Substitutions in a minibinder against a bacterial glyoxalase

The binder covers an isoleucine-rich strand of a bacterial glyoxalase, along with the loops and helices that flank it. All that is said here about structures and binding comes from computed predictions, not from measurement.

Target sequence: MSKKIHIAISTDNLTESIKDYNKRLSASPIIIVENQYALWETETVNFSVRVDKNVPSGSLRHLGWQDSTAEKFSEEKDVNGITWERFNRQNQLDEINQLTN

Starting binder, 84 residues: SRRRERNEAFLAVARERGAEALRRRGLSPEEVEEIADRDIEALRESLEEGIYIEPGAEAEDMNDPSYDFANAVTDEYLALLAQQ

At the start, a binder loop runs beside the target strand I30 to V33. Binder Y52 and E54 form backbone hydrogen bonds with target I32 and I30 and also lie against them, I53 meets I31, and I51 nestles among V33, N97 and T100. From binder helix 3, Y77 and L81 cover I32, with L81 and Q84 reaching target E34. Binder R6 in helix 1 forms a salt bridge with E34, and E49 in helix 2 has a backbone hydrogen bond to target T100.

Each design is built on and compared with the best so far, the incumbent. Substitutions always refer to the binder.

L78->I is predicted to be beneficial. In helix 3, the leucine only grazes target I18, N22, S28 and I32, whereas isoleucine settles against I18. Branching nearer the backbone probably suits this hydrophobic spot. The design becomes the incumbent.

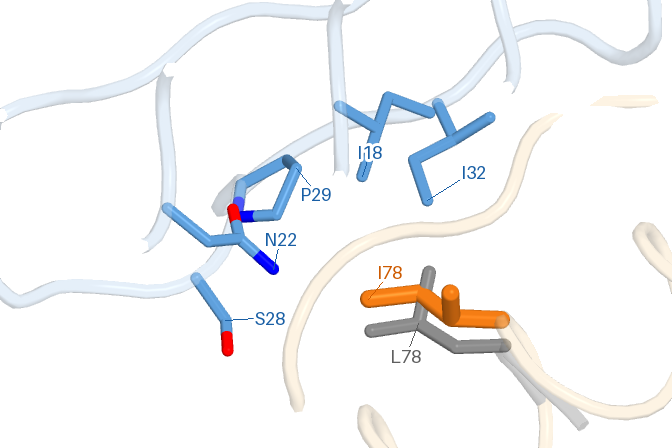
L78->I near target I18, N22, S28 and I32, with the old side chain gray, the new one orange and target residues blue. These views use one predicted model apiece and draw its polar contacts as dashes; the text follows the consensus of the predictions, so the two can differ.

With R6->S + E49->V, predicted affinity decreases sharply. Serine gives up the salt bridge to target E34, and valine keeps only a faint contact with T100 in place of the hydrogen bond. Either loss could be responsible, and neither substitution is kept.

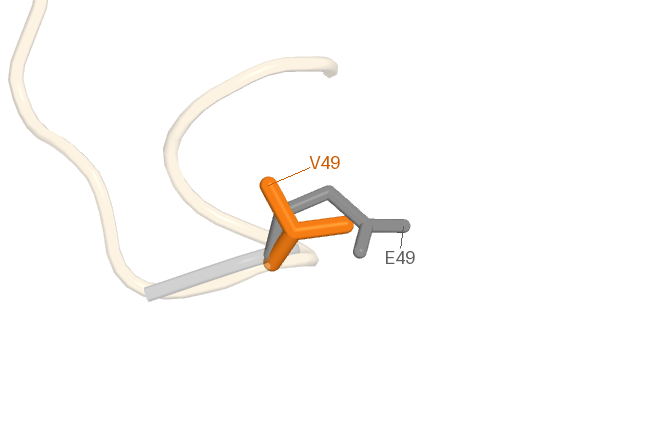
E49->V, with no target residue close enough to be drawn.

E54->G + I78->L + L81->N scores far below the incumbent, and the binder cannot be placed reliably. Glycine may loosen the loop where it pairs with target I30, leucine reverses the earlier gain at I18, and asparagine puts a polar group where L81 covered I32. Their separate costs are unknown.

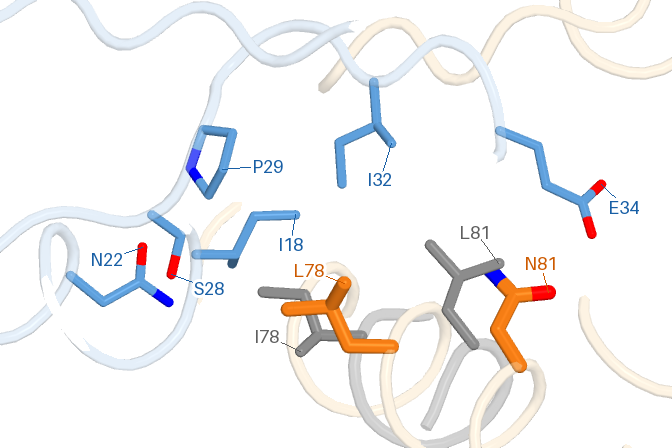
I78->L and L81->N near target I18, N22, I32 and E34.

E49->S is predicted to be neutral. The backbone hydrogen bond to target T100 survives, which suggests that it does not need the glutamate side chain. The incumbent stays.

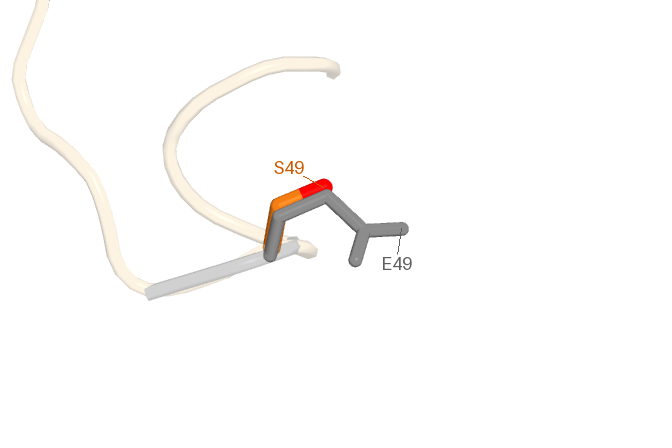
E49->S, with no target residue near enough to show.

G50->F + E54->T is predicted to diminish binding greatly. In the loop, F50 gains a backbone hydrogen bond with target E34 where glycine had only glancing contacts, and T54 keeps the pairing with I30 while adding a hydrogen bond to its backbone. Binder E60 and M62 also come to rest against target R89 and E43. These gains do not explain the result, though replacing a glycine may strain the loop.

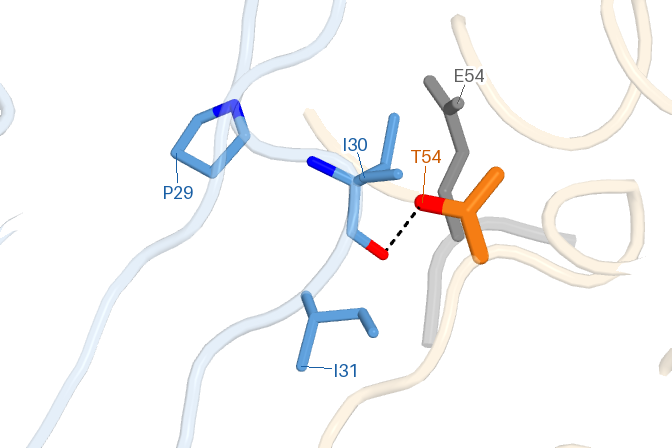
E54->T beside target P29, I30 and I31.

Y52->I is predicted to be strongly deleterious. Tyrosine pairs its backbone with target I32 and lies against that side chain, but with isoleucine no dependable binding arrangement emerges. Since this is the only substitution, hydrophobicity alone seems insufficient here, and the flat ring may be what matters.

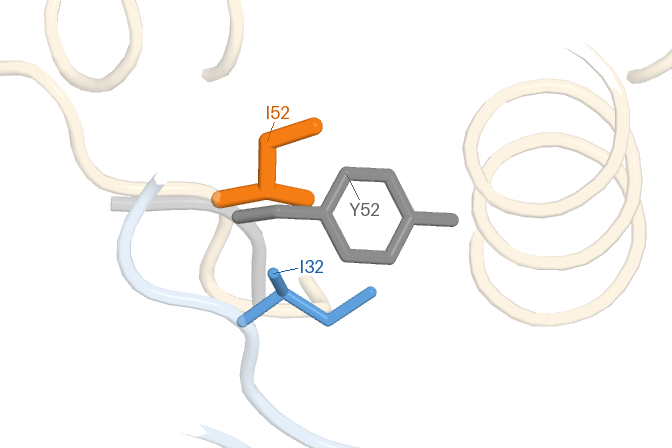
Y52->I next to target I32.

Predicted affinity decreases steeply for G50->V + I51->L + E54->I, and the binder's position becomes uncertain. Valine restricts the loop at a former glycine, leucine reshapes the side chain that sat among target V33, N97 and T100, and isoleucine adds branching opposite I30. Any of these could upset the strand pairing.

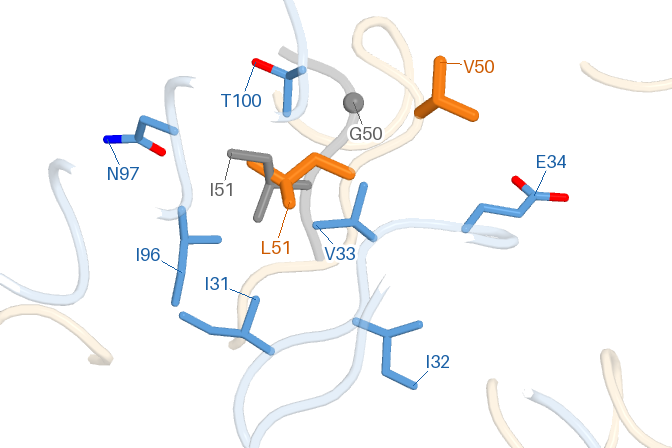
I51->L and G50->V near target V33, E34, N97 and T100.

I51->R + I53->L also scores far below the incumbent, leaving no trustworthy model of the complex. Arginine brings a long, charged side chain to the partly hydrophobic site by target V33, and leucine alters the shape that met I31. The charge is a plausible cause, but it is not tested alone.

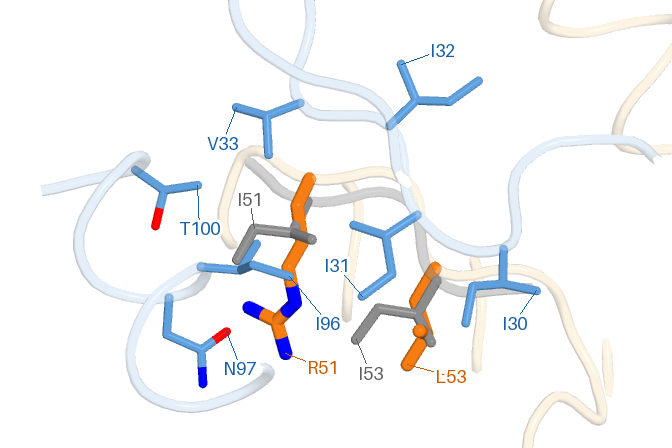
I51->R and I53->L near target I31, V33, N97 and T100.

E49->S + I51->Q + L81->R is predicted to be highly deleterious, and the binder finds no convincing placement. S49 was neutral alone, so suspicion falls on the other two, which replace hydrophobic side chains at target V33 and I32 with polar or charged ones.

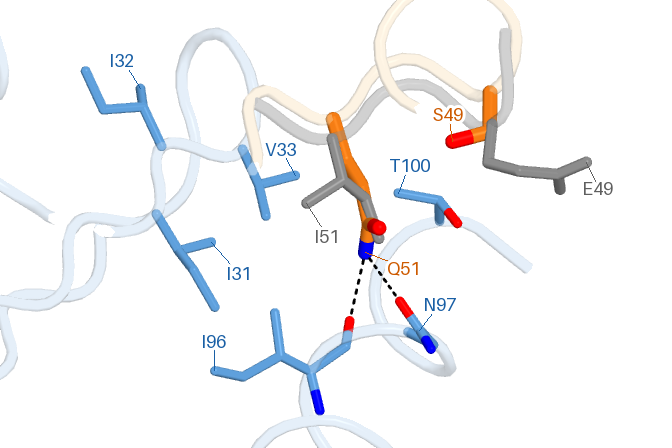
I51->Q and E49->S, with target V33, I96, N97 and T100.

E54->A + M62->P is predicted to boost binding. Alanine preserves both the backbone pairing and the close contact with target I30, so the glutamate appears dispensable. Proline drops the loop's faint contact with target E43, and binder L81 loses its contact with I32. The contacts do not account for the gain, although proline may stiffen the loop. Both substitutions enter the incumbent.

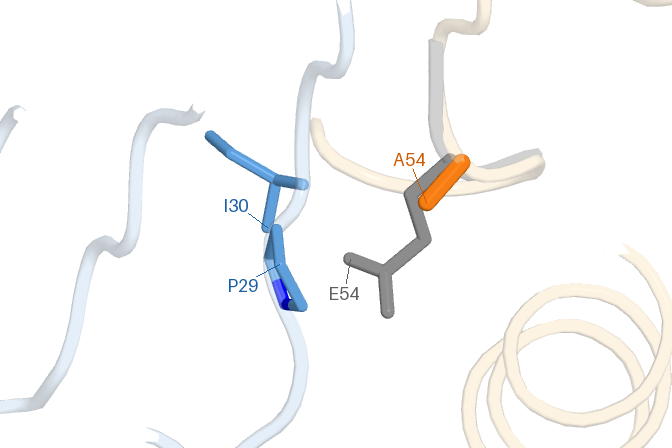
E54->A beside target P29 and I30.

For Y52->R + E58->L, predicted affinity decreases greatly and the docking becomes unreliable. Arginine removes the ring from target I32, and leucine cannot make the salt bridge that loop residue E58 formed with target R89. The result fits a need for an aromatic residue at 52 without isolating it.

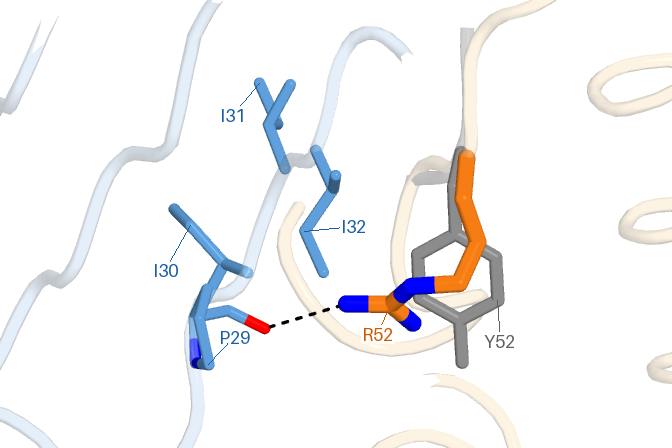
Y52->R near target I30, I31 and I32.

I53->G + A54->F + A57->G is predicted to diminish binding severely, with no credible placement on the target. G53 removes the side chain that met target I31, F54 adds bulk at I30, and G57 trims a residue that brushed I30 and R89. Two new glycines may also leave the loop too flexible.

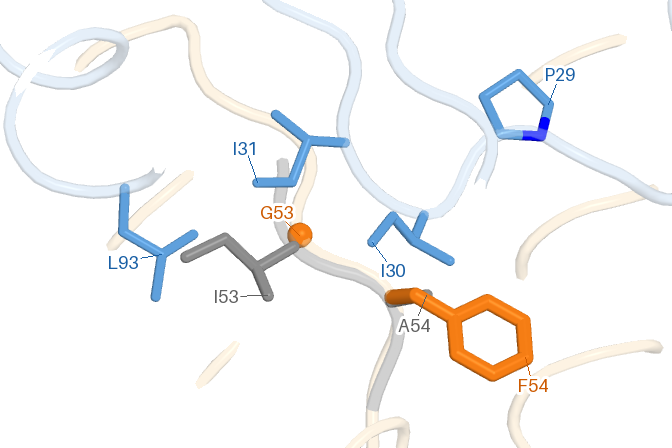
A54->F and I53->G near target P29, I30, I31 and L93.

E49->S + Y52->F + A82->E scores above the incumbent. Phenylalanine keeps the backbone pairing and side-chain contact with target I32, so the tyrosine hydroxyl seems unnecessary. In helix 3, where alanine had no lasting contact, E82 reaches target T15 and K19 and forms a salt bridge with the lysine. Binder A57 now rests against I30, while position 49 only skims T100 both before and after. E82 is a plausible source of the gain, but it is not isolated. All three are carried forward.

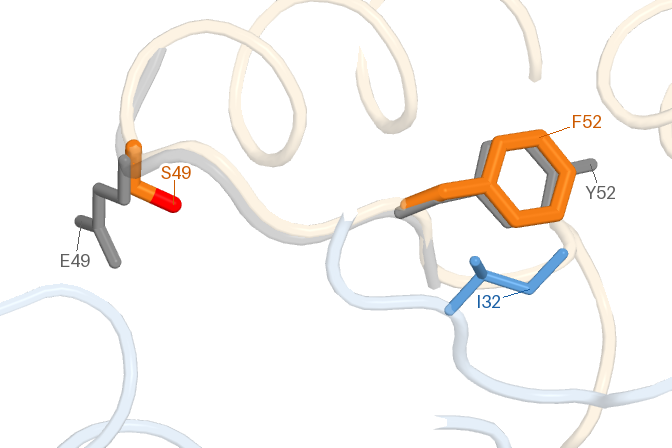
Y52->F and E49->S, with target I32.

I51->V + Y77->M + Q84->K is predicted to be strongly deleterious. The shorter valine retains target V33 and T100 but loses N97, and methionine hardly reaches I32, which tyrosine covered. K84 turns a faint contact with target E34 into a salt bridge, and binder L81 returns to I32, but these gains apparently cannot offset the poorer fit.

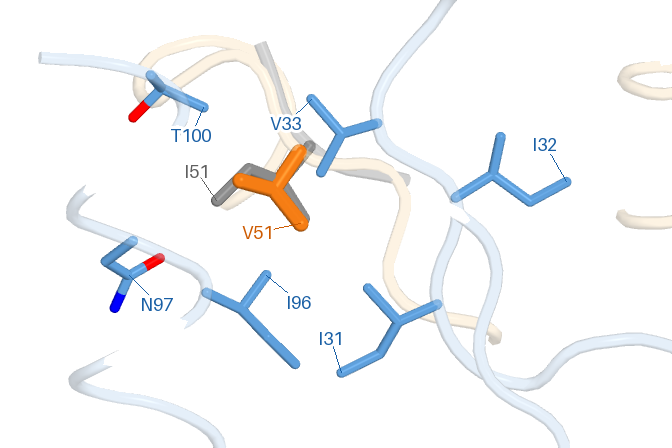
I51->V among target V33, I96, N97 and T100.

With R3->K + A59->S + A70->G, predicted affinity increases. In helix 1, K3 forms a salt bridge with target E34, where the arginine had no persistent contact. Loop position 59 and helix 3 position 70 stay clear of the target both before and after. The bridge is the visible gain, though indirect effects of the other two remain possible. This design becomes the incumbent.

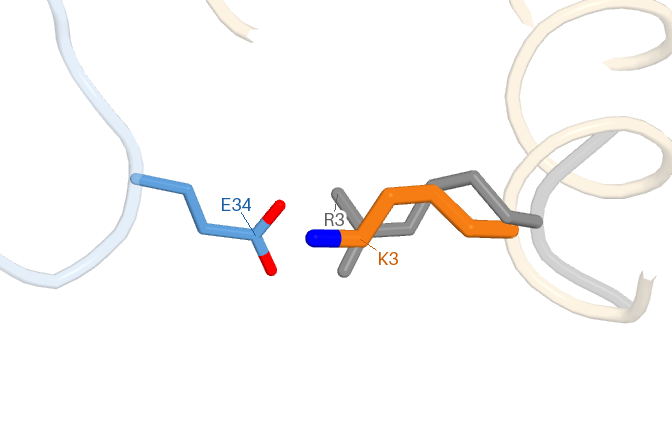
R3->K beside target E34.

S49->Q + I51->L + Y77->M scores far below the incumbent. Q49 keeps the backbone hydrogen bond to target T100. Leucine, however, only grazes V33, I96, N97 and T100, where isoleucine fitted closely, and methionine again largely lets go of I32, even as binder L81 moves onto it. Looser packing at 51, 77 or both is the likely cause.

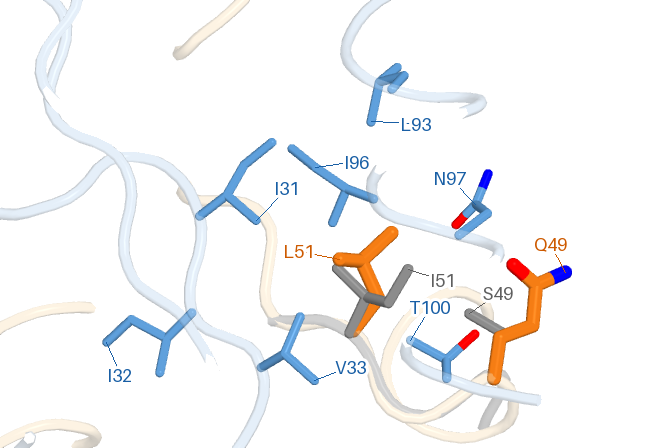
I51->L and S49->Q, with target V33, I96, N97 and T100.

The best design overall carries R3->K + E49->S + Y52->F + E54->A + A59->S + M62->P + A70->G + L78->I + A82->E. It scores far above the starting binder, and its interface is predicted with confidence.

Final binder: SRKRERNEAFLAVARERGAEALRRRGLSPEEVEEIADRDIEALRESLESGIFIAPGAESEDPNDPSYDFGNAVTDEYIALLEQQ

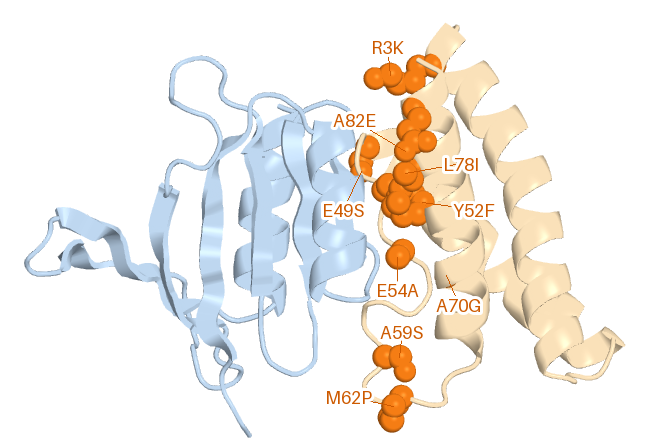
The whole final complex, with the target pale blue, the binder pale orange and side chains that differ from the start as orange spheres.

For this target, the predictions favor a loop that pairs its backbone with target I30 and I32 through binder positions 54 and 52. Position 52 does best with an aromatic ring, and alanine is enough at 54, with A57 also resting against I30. Binder I51 fills the site formed by target V33, I96, N97 and T100. Every design that replaces it scores far lower, although always alongside other substitutions. Position 49 accepts serine or glutamate for its backbone hydrogen bond to T100.

Along helix 3, the predictions favor Y77 over target I32, I78 against I18, T74 by S28 and L81 by E34. Binder E82 lies against T15, though its salt bridge to K19 is not among the final contacts. Positive side chains at binder 3 and 6 complement target E34.

The predictions argue against a nonaromatic residue at 52. On the weaker evidence of combined substitutions, they also disfavor replacing G50, I51, I53 or Y77, placing glycine or bulky hydrophobic residues at 54, making 81 polar, and removing the charges at 6 and 58. Added hydrogen bonds and salt bridges do not appear to make up for a poorer fit along the target strand.